# A minibinder interface with a gamma carbonic anhydrase family protein

The target is a bacterial gamma carbonic anhydrase family protein.

Target sequence: MSIYALRERKPRFGEGCWVAHNATVIGRVEAGRNVNIWYNAVIRGDNDPIVIGDNTNIQDGSILHNDDGIPLTIGSDVTIGHMVMLHGCTVGDGTLIGINAVVLNNAVIGKHCIIGANALIPEGKVIPDRSLVVGSPGRVIRELSDDEIAGITRNAAHYVANARQYEEELEPLDAAAVLGR

Starting binder sequence: GLSWRTVPGLSDEERAVLREAEEELDAINQELAETGDQAAWDEAYAALYEKFYEWVEEDGSSEAWDVFQSFLFGV

Co-folded model of the target and the binder:
Amino acid sequence: MSIYALRERKPRFGEGCWVAHNATVIGRVEAGRNVNIWYNAVIRGDNDPIVIGDNTNIQDGSILHNDDGIPLTIGSDVTIGHMVMLHGCTVGDGTLIGINAVVLNNAVIGKHCIIGANALIPEGKVIPDRSLVVGSPGRVIRELSDDEIAGITRNAAHYVANARQYEEELEPLDAAAVLGR
Amino acid sequence: GLSWRTVPGLSDEERAVLREAEEELDAINQELAETGDQAAWDEAYAALYEKFYEWVEEDGSSEAWDVFQSFLFGV
Repeated sequence: MSIYALRERKPRFGEGCWVAHNATVIGRVEAGRNVNIWYNAVIRGDNDPIVIGDNTNIQDGSILHNDDGIPLTIGSDVTIGHMVMLHGCTVGDGTLIGINAVVLNNAVIGKHCIIGANALIPEGKVIPDRSLVVGSPGRVIRELSDDEIAGITRNAAHYVANARQYEEELEPLDAAAVLGR
Repeated sequence: GLSWRTVPGLSDEERAVLREAEEELDAINQELAETGDQAAWDEAYAALYEKFYEWVEEDGSSEAWDVFQSFLFGV
């Protein structure tokens, strides 16, 4: 069991979404179409809304949360890499957040950005559209090319396809039998 | 994630370049483990990305691009 209401606050999902069986989704989470949420992800909507646009992937172990008065808004075609921490921020359409990055309250990441692996985006930081950001703390080091942006788009589409494969092909096995117990 | 070892459609040259990029990333990670110098790592990581991005942009297929992106950003 992985999807919970908190009294009247209930997650809502558009068509074609997929949620891994051990991901935890609670409360006011508003997800579009084809959103895919991977293993051990936690999305805790017990304050202002958490909004996730179409075709966005939330990869394994990532945590989405916010404070009262500070909504968390993620656009469409976004990749949220493994072990990412998003707290009360805005992430624009077509952005990729690399593995183990942290984005803090009131940070605003524009459209079509790459946030490098292990980056820290401090509270209130504004990252312009089409930025390549690296480091802890994160620094914009240049503007992205059209080809870089196309690659991000293909990655998000790839995860939508992967989620459909899991939905169709994942089959539970008897662990005792497999382990010889 | 995507691997240069297994993704179909990569040429031998593409596999060799992506292997080199992975080895170089391992080396800068090892340097961070030995020195603790995060600022040096940030600079080396950015330089690694730019070096292999230039090759992938000019000579690489979309498959090579996808592997490069997956491996560099851990996605």

All structures and outcomes described here are computed, and none has been confirmed by experiment.

## The binder's chain ends and the interface margins

The F73I design, mutated in binder helix 3, shows essentially unchanged predicted binding. Isoleucine retains the packing against target Leu96 and Ile114 and the main-chain hydrogen bond with Ile99, but no longer reaches Gly116. Binder Gln69 loses its hydrogen bond to target Gly151, while the binder's Val75 backbone gains one to target Tyr159. The starting sequence remains the working design.

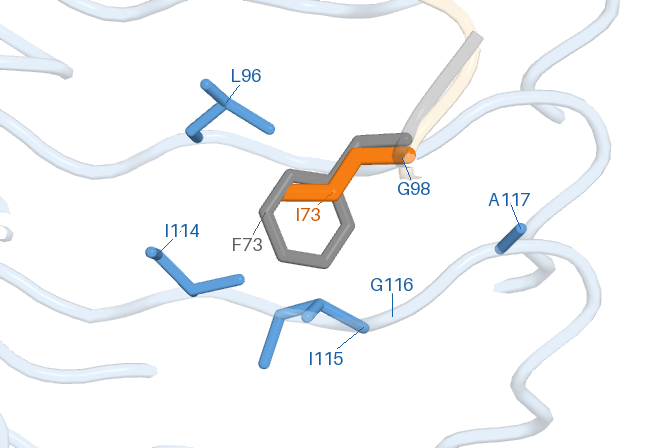
F73I, with the old side chain in gray, the new one in orange, and target residues including Leu96, Ile114 and Gly116 in blue. These views use one predicted model apiece and draw its polar contacts as dashes; the text counts only contacts that most of the models share.

I read L72V as a gain for predicted binding, and it enters the working design. Leucine and valine at this helix 3 position both only graze target Ala117, so the contacts do not explain the improvement.

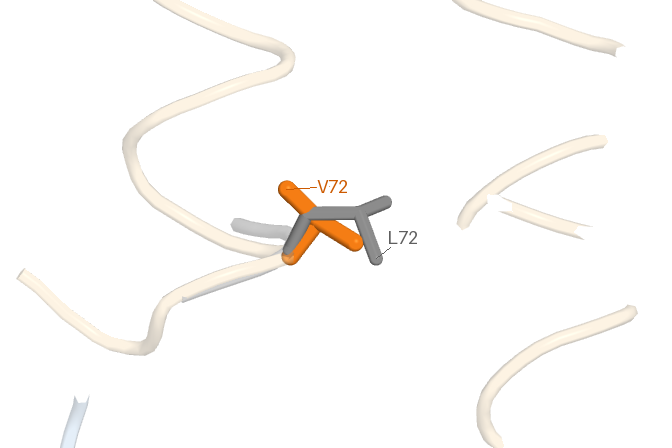
L72V, with no target residue near enough to be drawn.

With E57W, in binder helix 2, the predicted affinity falls sharply. Glutamate rests against target Asp147 despite their like charges. Tryptophan removes that repulsion, yet the binder can no longer be placed reliably, perhaps because this margin cannot accommodate the large ring. Glu57 is retained.

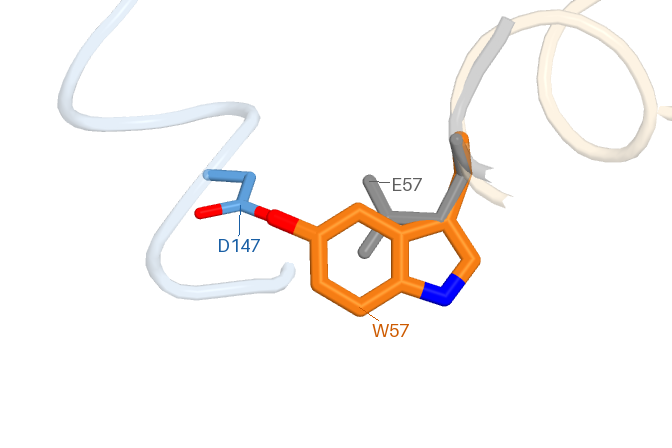
E57W beside target Asp147.

The binder carrying L2N roughly matches the working design in modelled binding. Whether hydrophobic or polar, this N-terminal loop residue merely brushes target His158, which suggests that it contributes little. Binder Ala46 picks up a contact with target Val134, but the mutation is not adopted.

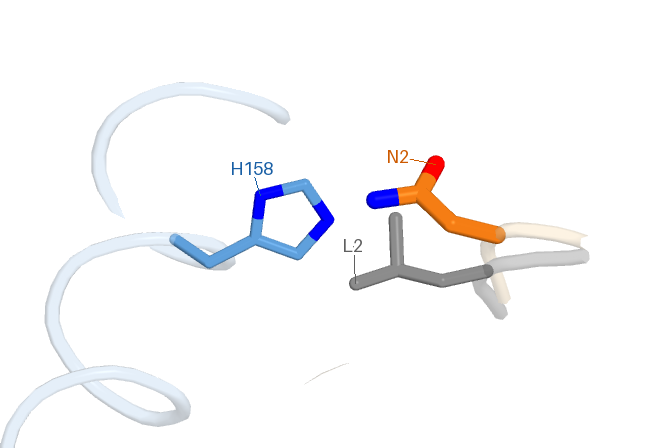
L2N near target His158.

## The C-terminal loop and neighbouring helices

Predicted binding with G74S worsens. Glycine in the binder's C-terminal loop lies lightly against target Gln59, His82 and Ile99, whereas serine presses directly on Ile99, and binder Tyr49 adds packing against target Glu148. Since the extra contact brings no benefit, the loop may depend on glycine's small size or backbone freedom.

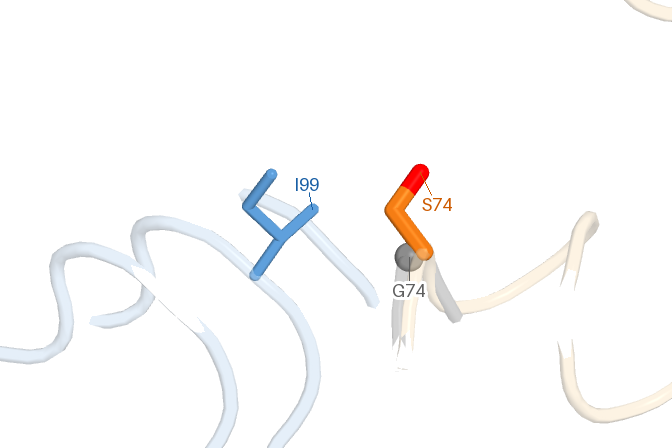
G74S next to target Ile99.

Versus the working design, D66V is predicted to bind far worse. Asp66, in binder helix 3, lies against target Arg154 and forms a salt bridge with it. Valine cannot pair with that charge, and its design has no dependable bound structure. The missing salt bridge is a likely cause.

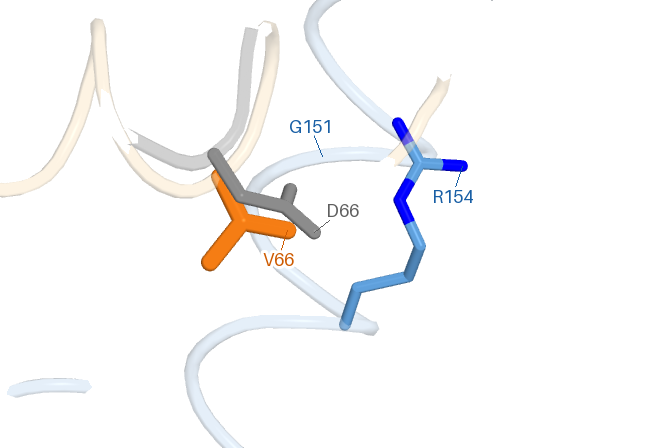
D66V with target Gly151 and Arg154.

The V75K design shows greatly reduced predicted binding. The binder's terminal valine nestles against target Thr79 and Leu96, while with lysine the arrangement of the complex becomes uncertain. A long, charged side chain probably suits this largely nonpolar patch poorly.

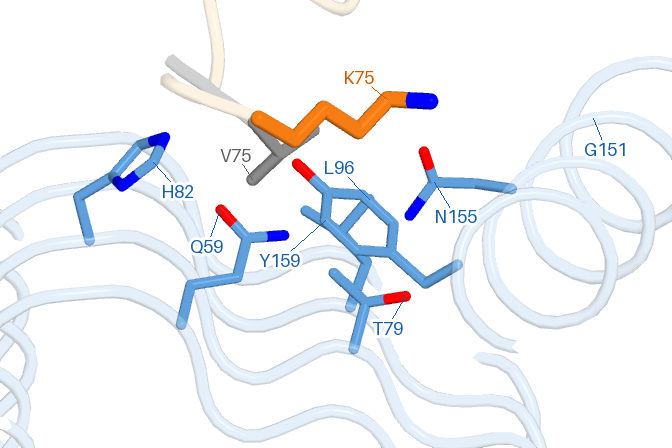
V75K among target residues including Thr79, His82, Leu96 and Tyr159.

On my reading, A46E makes no real difference to predicted binding. Alanine in binder helix 2 scarcely reaches target Val134 and Ile141. Glutamate contacts both and adds a salt bridge with target Arg139, but the cost of desolvating and ordering it may cancel the benefit. The working design keeps alanine.

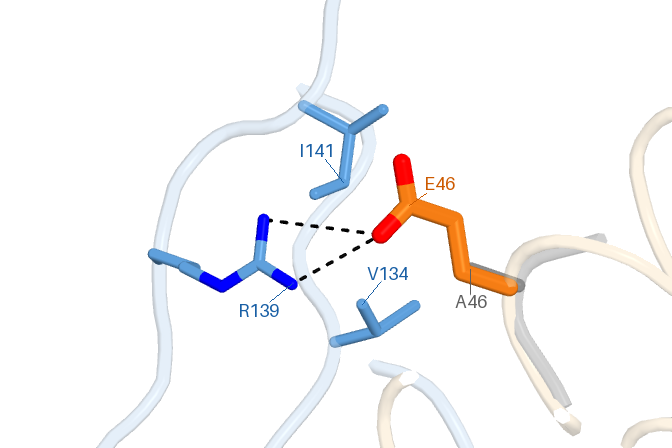
A46E with target Val134, Arg139 and Ile141.

With G74R, the computed affinity drops steeply. Glycine's glancing contacts with target Gln59, His82 and Ile99 give way to a complex that cannot be modelled with confidence. As with serine, I infer that this loop position has little tolerance for a side chain.

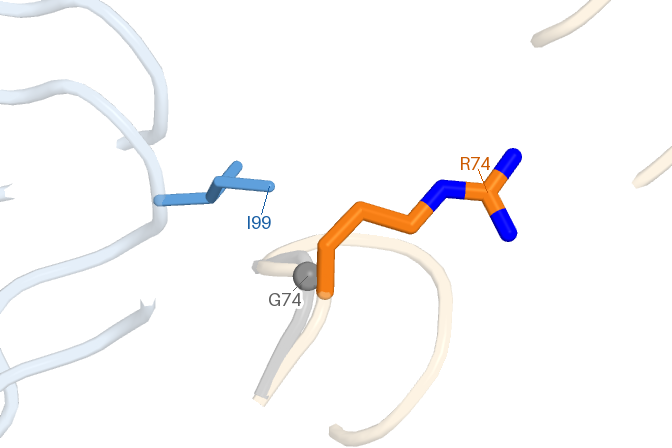
G74R beside target Ile99.

The design carrying Q69H performs about as well as the working design in predicted binding. Gln69, in binder helix 3, hydrogen bonds to the backbone of target Gly151 and Ile152 and leans on Ile152, whereas histidine lies against target Glu148. Nearby, binder Tyr49, Tyr53 and Trp65 gain packing against target Glu148, Arg142 and Asp147, respectively, while Tyr53 loses its hydrogen bond to target Ser145 and Trp65 its contact with target Gly151. These exchanges appear to balance, and glutamine stays.

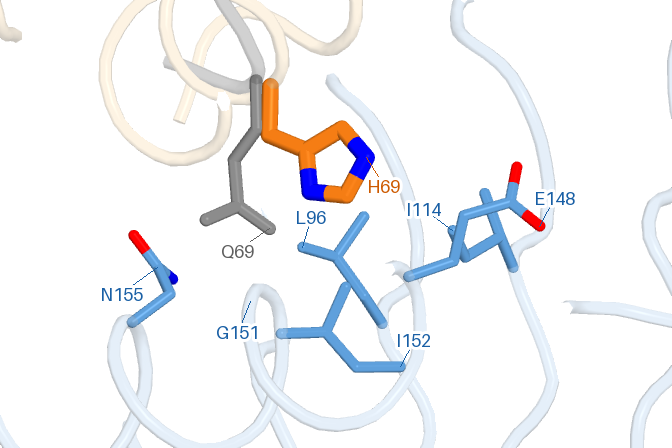
Q69H with target residues including Glu148, Gly151 and Ile152.

Modelled binding with Y49L and G74Q together worsens severely. Tyr49, in binder helix 2, covers target Leu132 and hydrogen bonds to Glu148, a bond that leucine cannot make. Glutamine meanwhile adds bulk to the binder loop near target Ile99. No reliable complex emerges, and either mutation or both could be responsible.

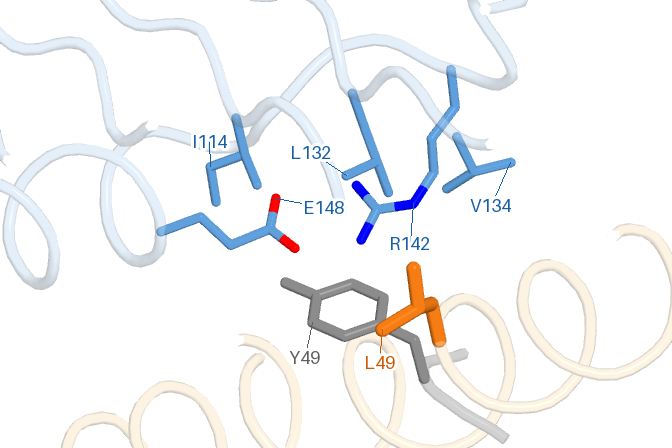
Y49L with target residues including Leu132, Arg142 and Glu148.

## The faces of helices 2 and 3

Versus the working design, W65L is predicted to bind far better, and it is carried forward with L72V. Tryptophan in binder helix 3 lies across target Glu148 and Gly151, whereas leucine contacts Asp147. Binder Gln69 now packs against target Gly151 and moves its hydrogen bond from that residue's backbone to the backbone of Glu148. Binder Glu57 also loses its close approach to target Asp147. The smaller side chain plausibly lets the helix settle more comfortably while easing the repulsion between these acids.

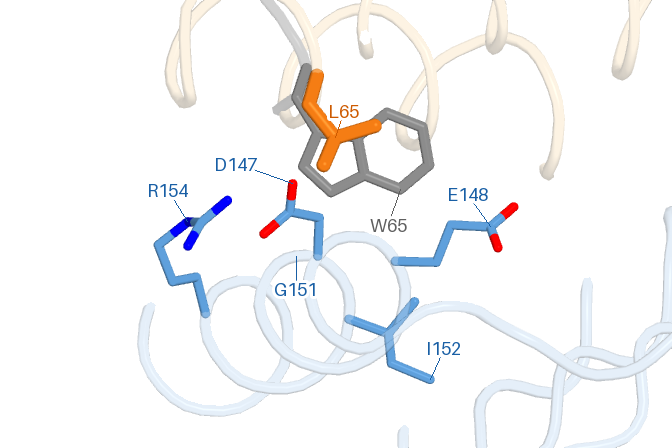
W65L with target residues including Asp147, Glu148 and Gly151.

The Y45F design shows reduced predicted binding. Tyr45, in binder helix 2, sits against target Gly116, Ala117 and Val134 and hydrogen bonds to the Ala117 backbone. Phenylalanine keeps only the Val134 contact. Because the two side chains differ only by a hydroxyl, that group probably anchors the ring.

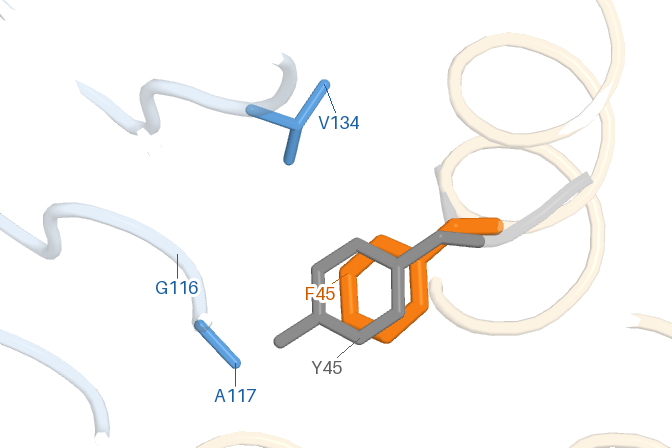
Y45F with target Gly116, Ala117 and Val134.

I take Y45W to be a loss for predicted binding as well. Tryptophan also retains target Val134 while giving up Gly116, Ala117 and the backbone hydrogen bond. A larger ring with a differently placed donor apparently cannot replace tyrosine, which remains in the working design.

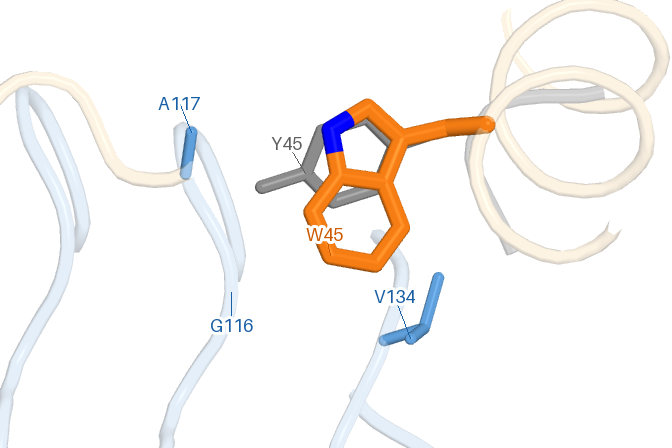
Y45W beside target Gly116, Ala117 and Val134.

With F52H and Q69Y, the expected affinity falls. Position 52, in binder helix 2, has no persistent target contact as either residue. Tyr69 packs against target Ile114, Gly151 and Ile152 and keeps the hydrogen bond to the Glu148 backbone, but lacks the one to Ile152. That loss may matter, or histidine may disturb the binder's own packing, and this design cannot separate the two.

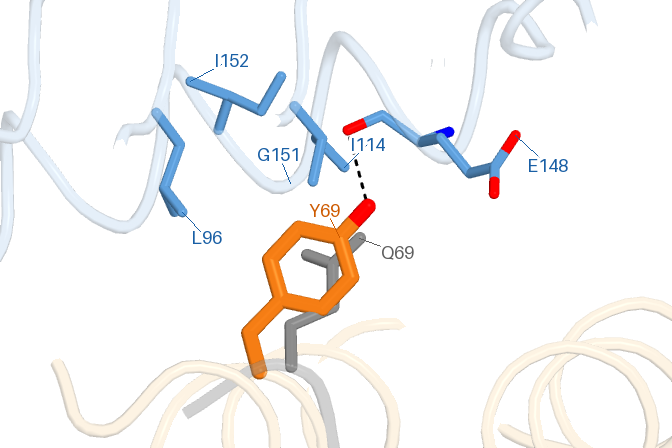
Q69Y among target residues including Ile114, Glu148, Gly151 and Ile152.

The binder carrying D59N and Q69L is about level with the working design in computed binding. Position 59, in binder helix 2, makes no lasting target contact before or after. Leu69 preserves the packing against target Gly151 but forfeits the backbone hydrogen bonds to Glu148 and Ile152. Those bonds may be dispensable, unless D59N compensates for them. The pair is not adopted.

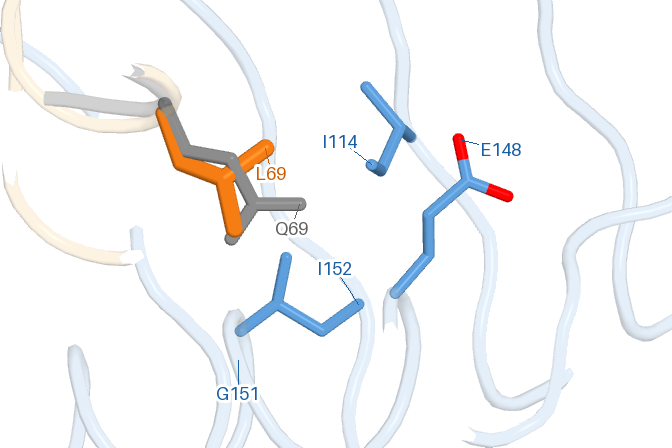
Q69L with target Ile114, Glu148, Gly151 and Ile152.

Predicted binding with E50D and G74T worsens greatly. In binder helix 2, the shorter aspartate keeps glutamate's salt bridge with target Arg142 but loses its packing there. Thr74 bears on target Ile99, which glycine only skimmed, and binder Gln69 loses its contacts with target Glu148, Gly151 and Ile152. The outcome agrees with the other replacements of Gly74, although E50D may contribute.

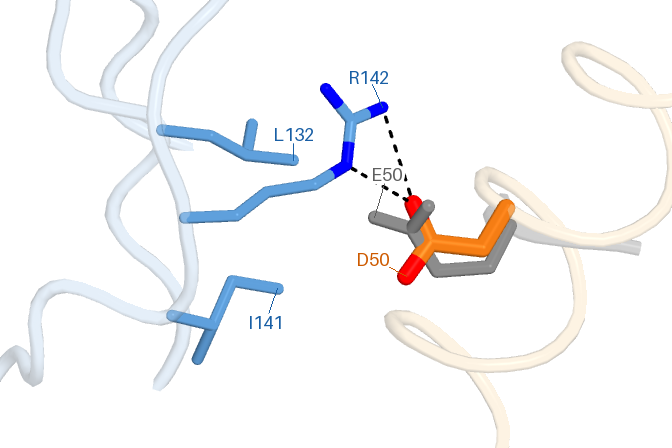
E50D with target Leu132, Ile141 and Arg142.

Versus the working design, the combination of D59N and F68L is predicted to bind better, and both mutations are kept. Neither position 59 nor position 68, in binder helix 3, holds a consistent target contact before or after, so the contacts leave the gain unexplained. An adjustment within the binder is possible, but neither mutation is tested alone.

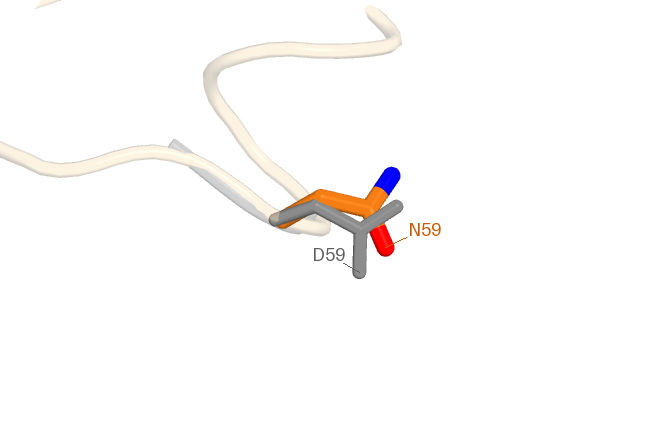
D59N, with no target residue close enough to be drawn.

## The interface as a whole

The best design carries D59N, W65L, F68L and L72V. Its interface is modelled with confidence, and it is predicted to bind far better than the starting sequence.

Final binder sequence: GLSWRTVPGLSDEERAVLREAEEELDAINQELAETGDQAAWDEAYAALYEKFYEWVEENGSSEALDVLQSFVFGV

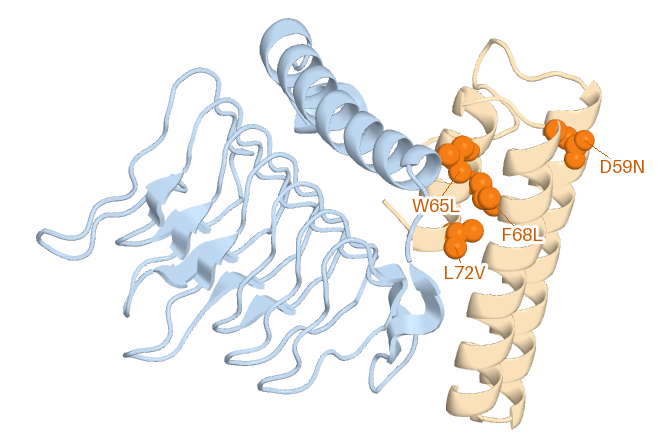
The final complex, with the target in pale blue, the binder in pale orange, and side chains that differ from the start as orange spheres.

Along binder helix 2, the predictions favor tyrosine at position 45, where it both packs and hydrogen bonds to the backbone of target Ala117. Binder Tyr49 and Tyr53 similarly combine packing with hydrogen bonds, to target Glu148 and Ser145 respectively. Binder Asp42 bonds to the backbone of target Ser136, and binder Glu50 pairs with target Arg142. The case for these last four residues rests on modelled contacts, since none is mutated alone.

Along helix 3 and the terminal loop, the predictions favor leucine over tryptophan at binder position 65, an acid at 66 facing target Arg154, and valine over leucine at 72. The patch around target Leu96 is served by nonpolar binder residues, phenylalanine or isoleucine at 73 and valine at 75, with glycine between them. Gln69 reaches the target backbone, although histidine does about as well. Away from the target surface, binder Asn59 and Leu68 are favored as a pair.

The predictions disfavor a side chain at binder position 74, lysine at 75, tryptophan at 57, valine in place of the acid at 66, and phenylalanine or tryptophan at 45. They also give little reason to add contacts for their own sake, since even a new salt bridge from position 46 leaves modelled binding about where it was.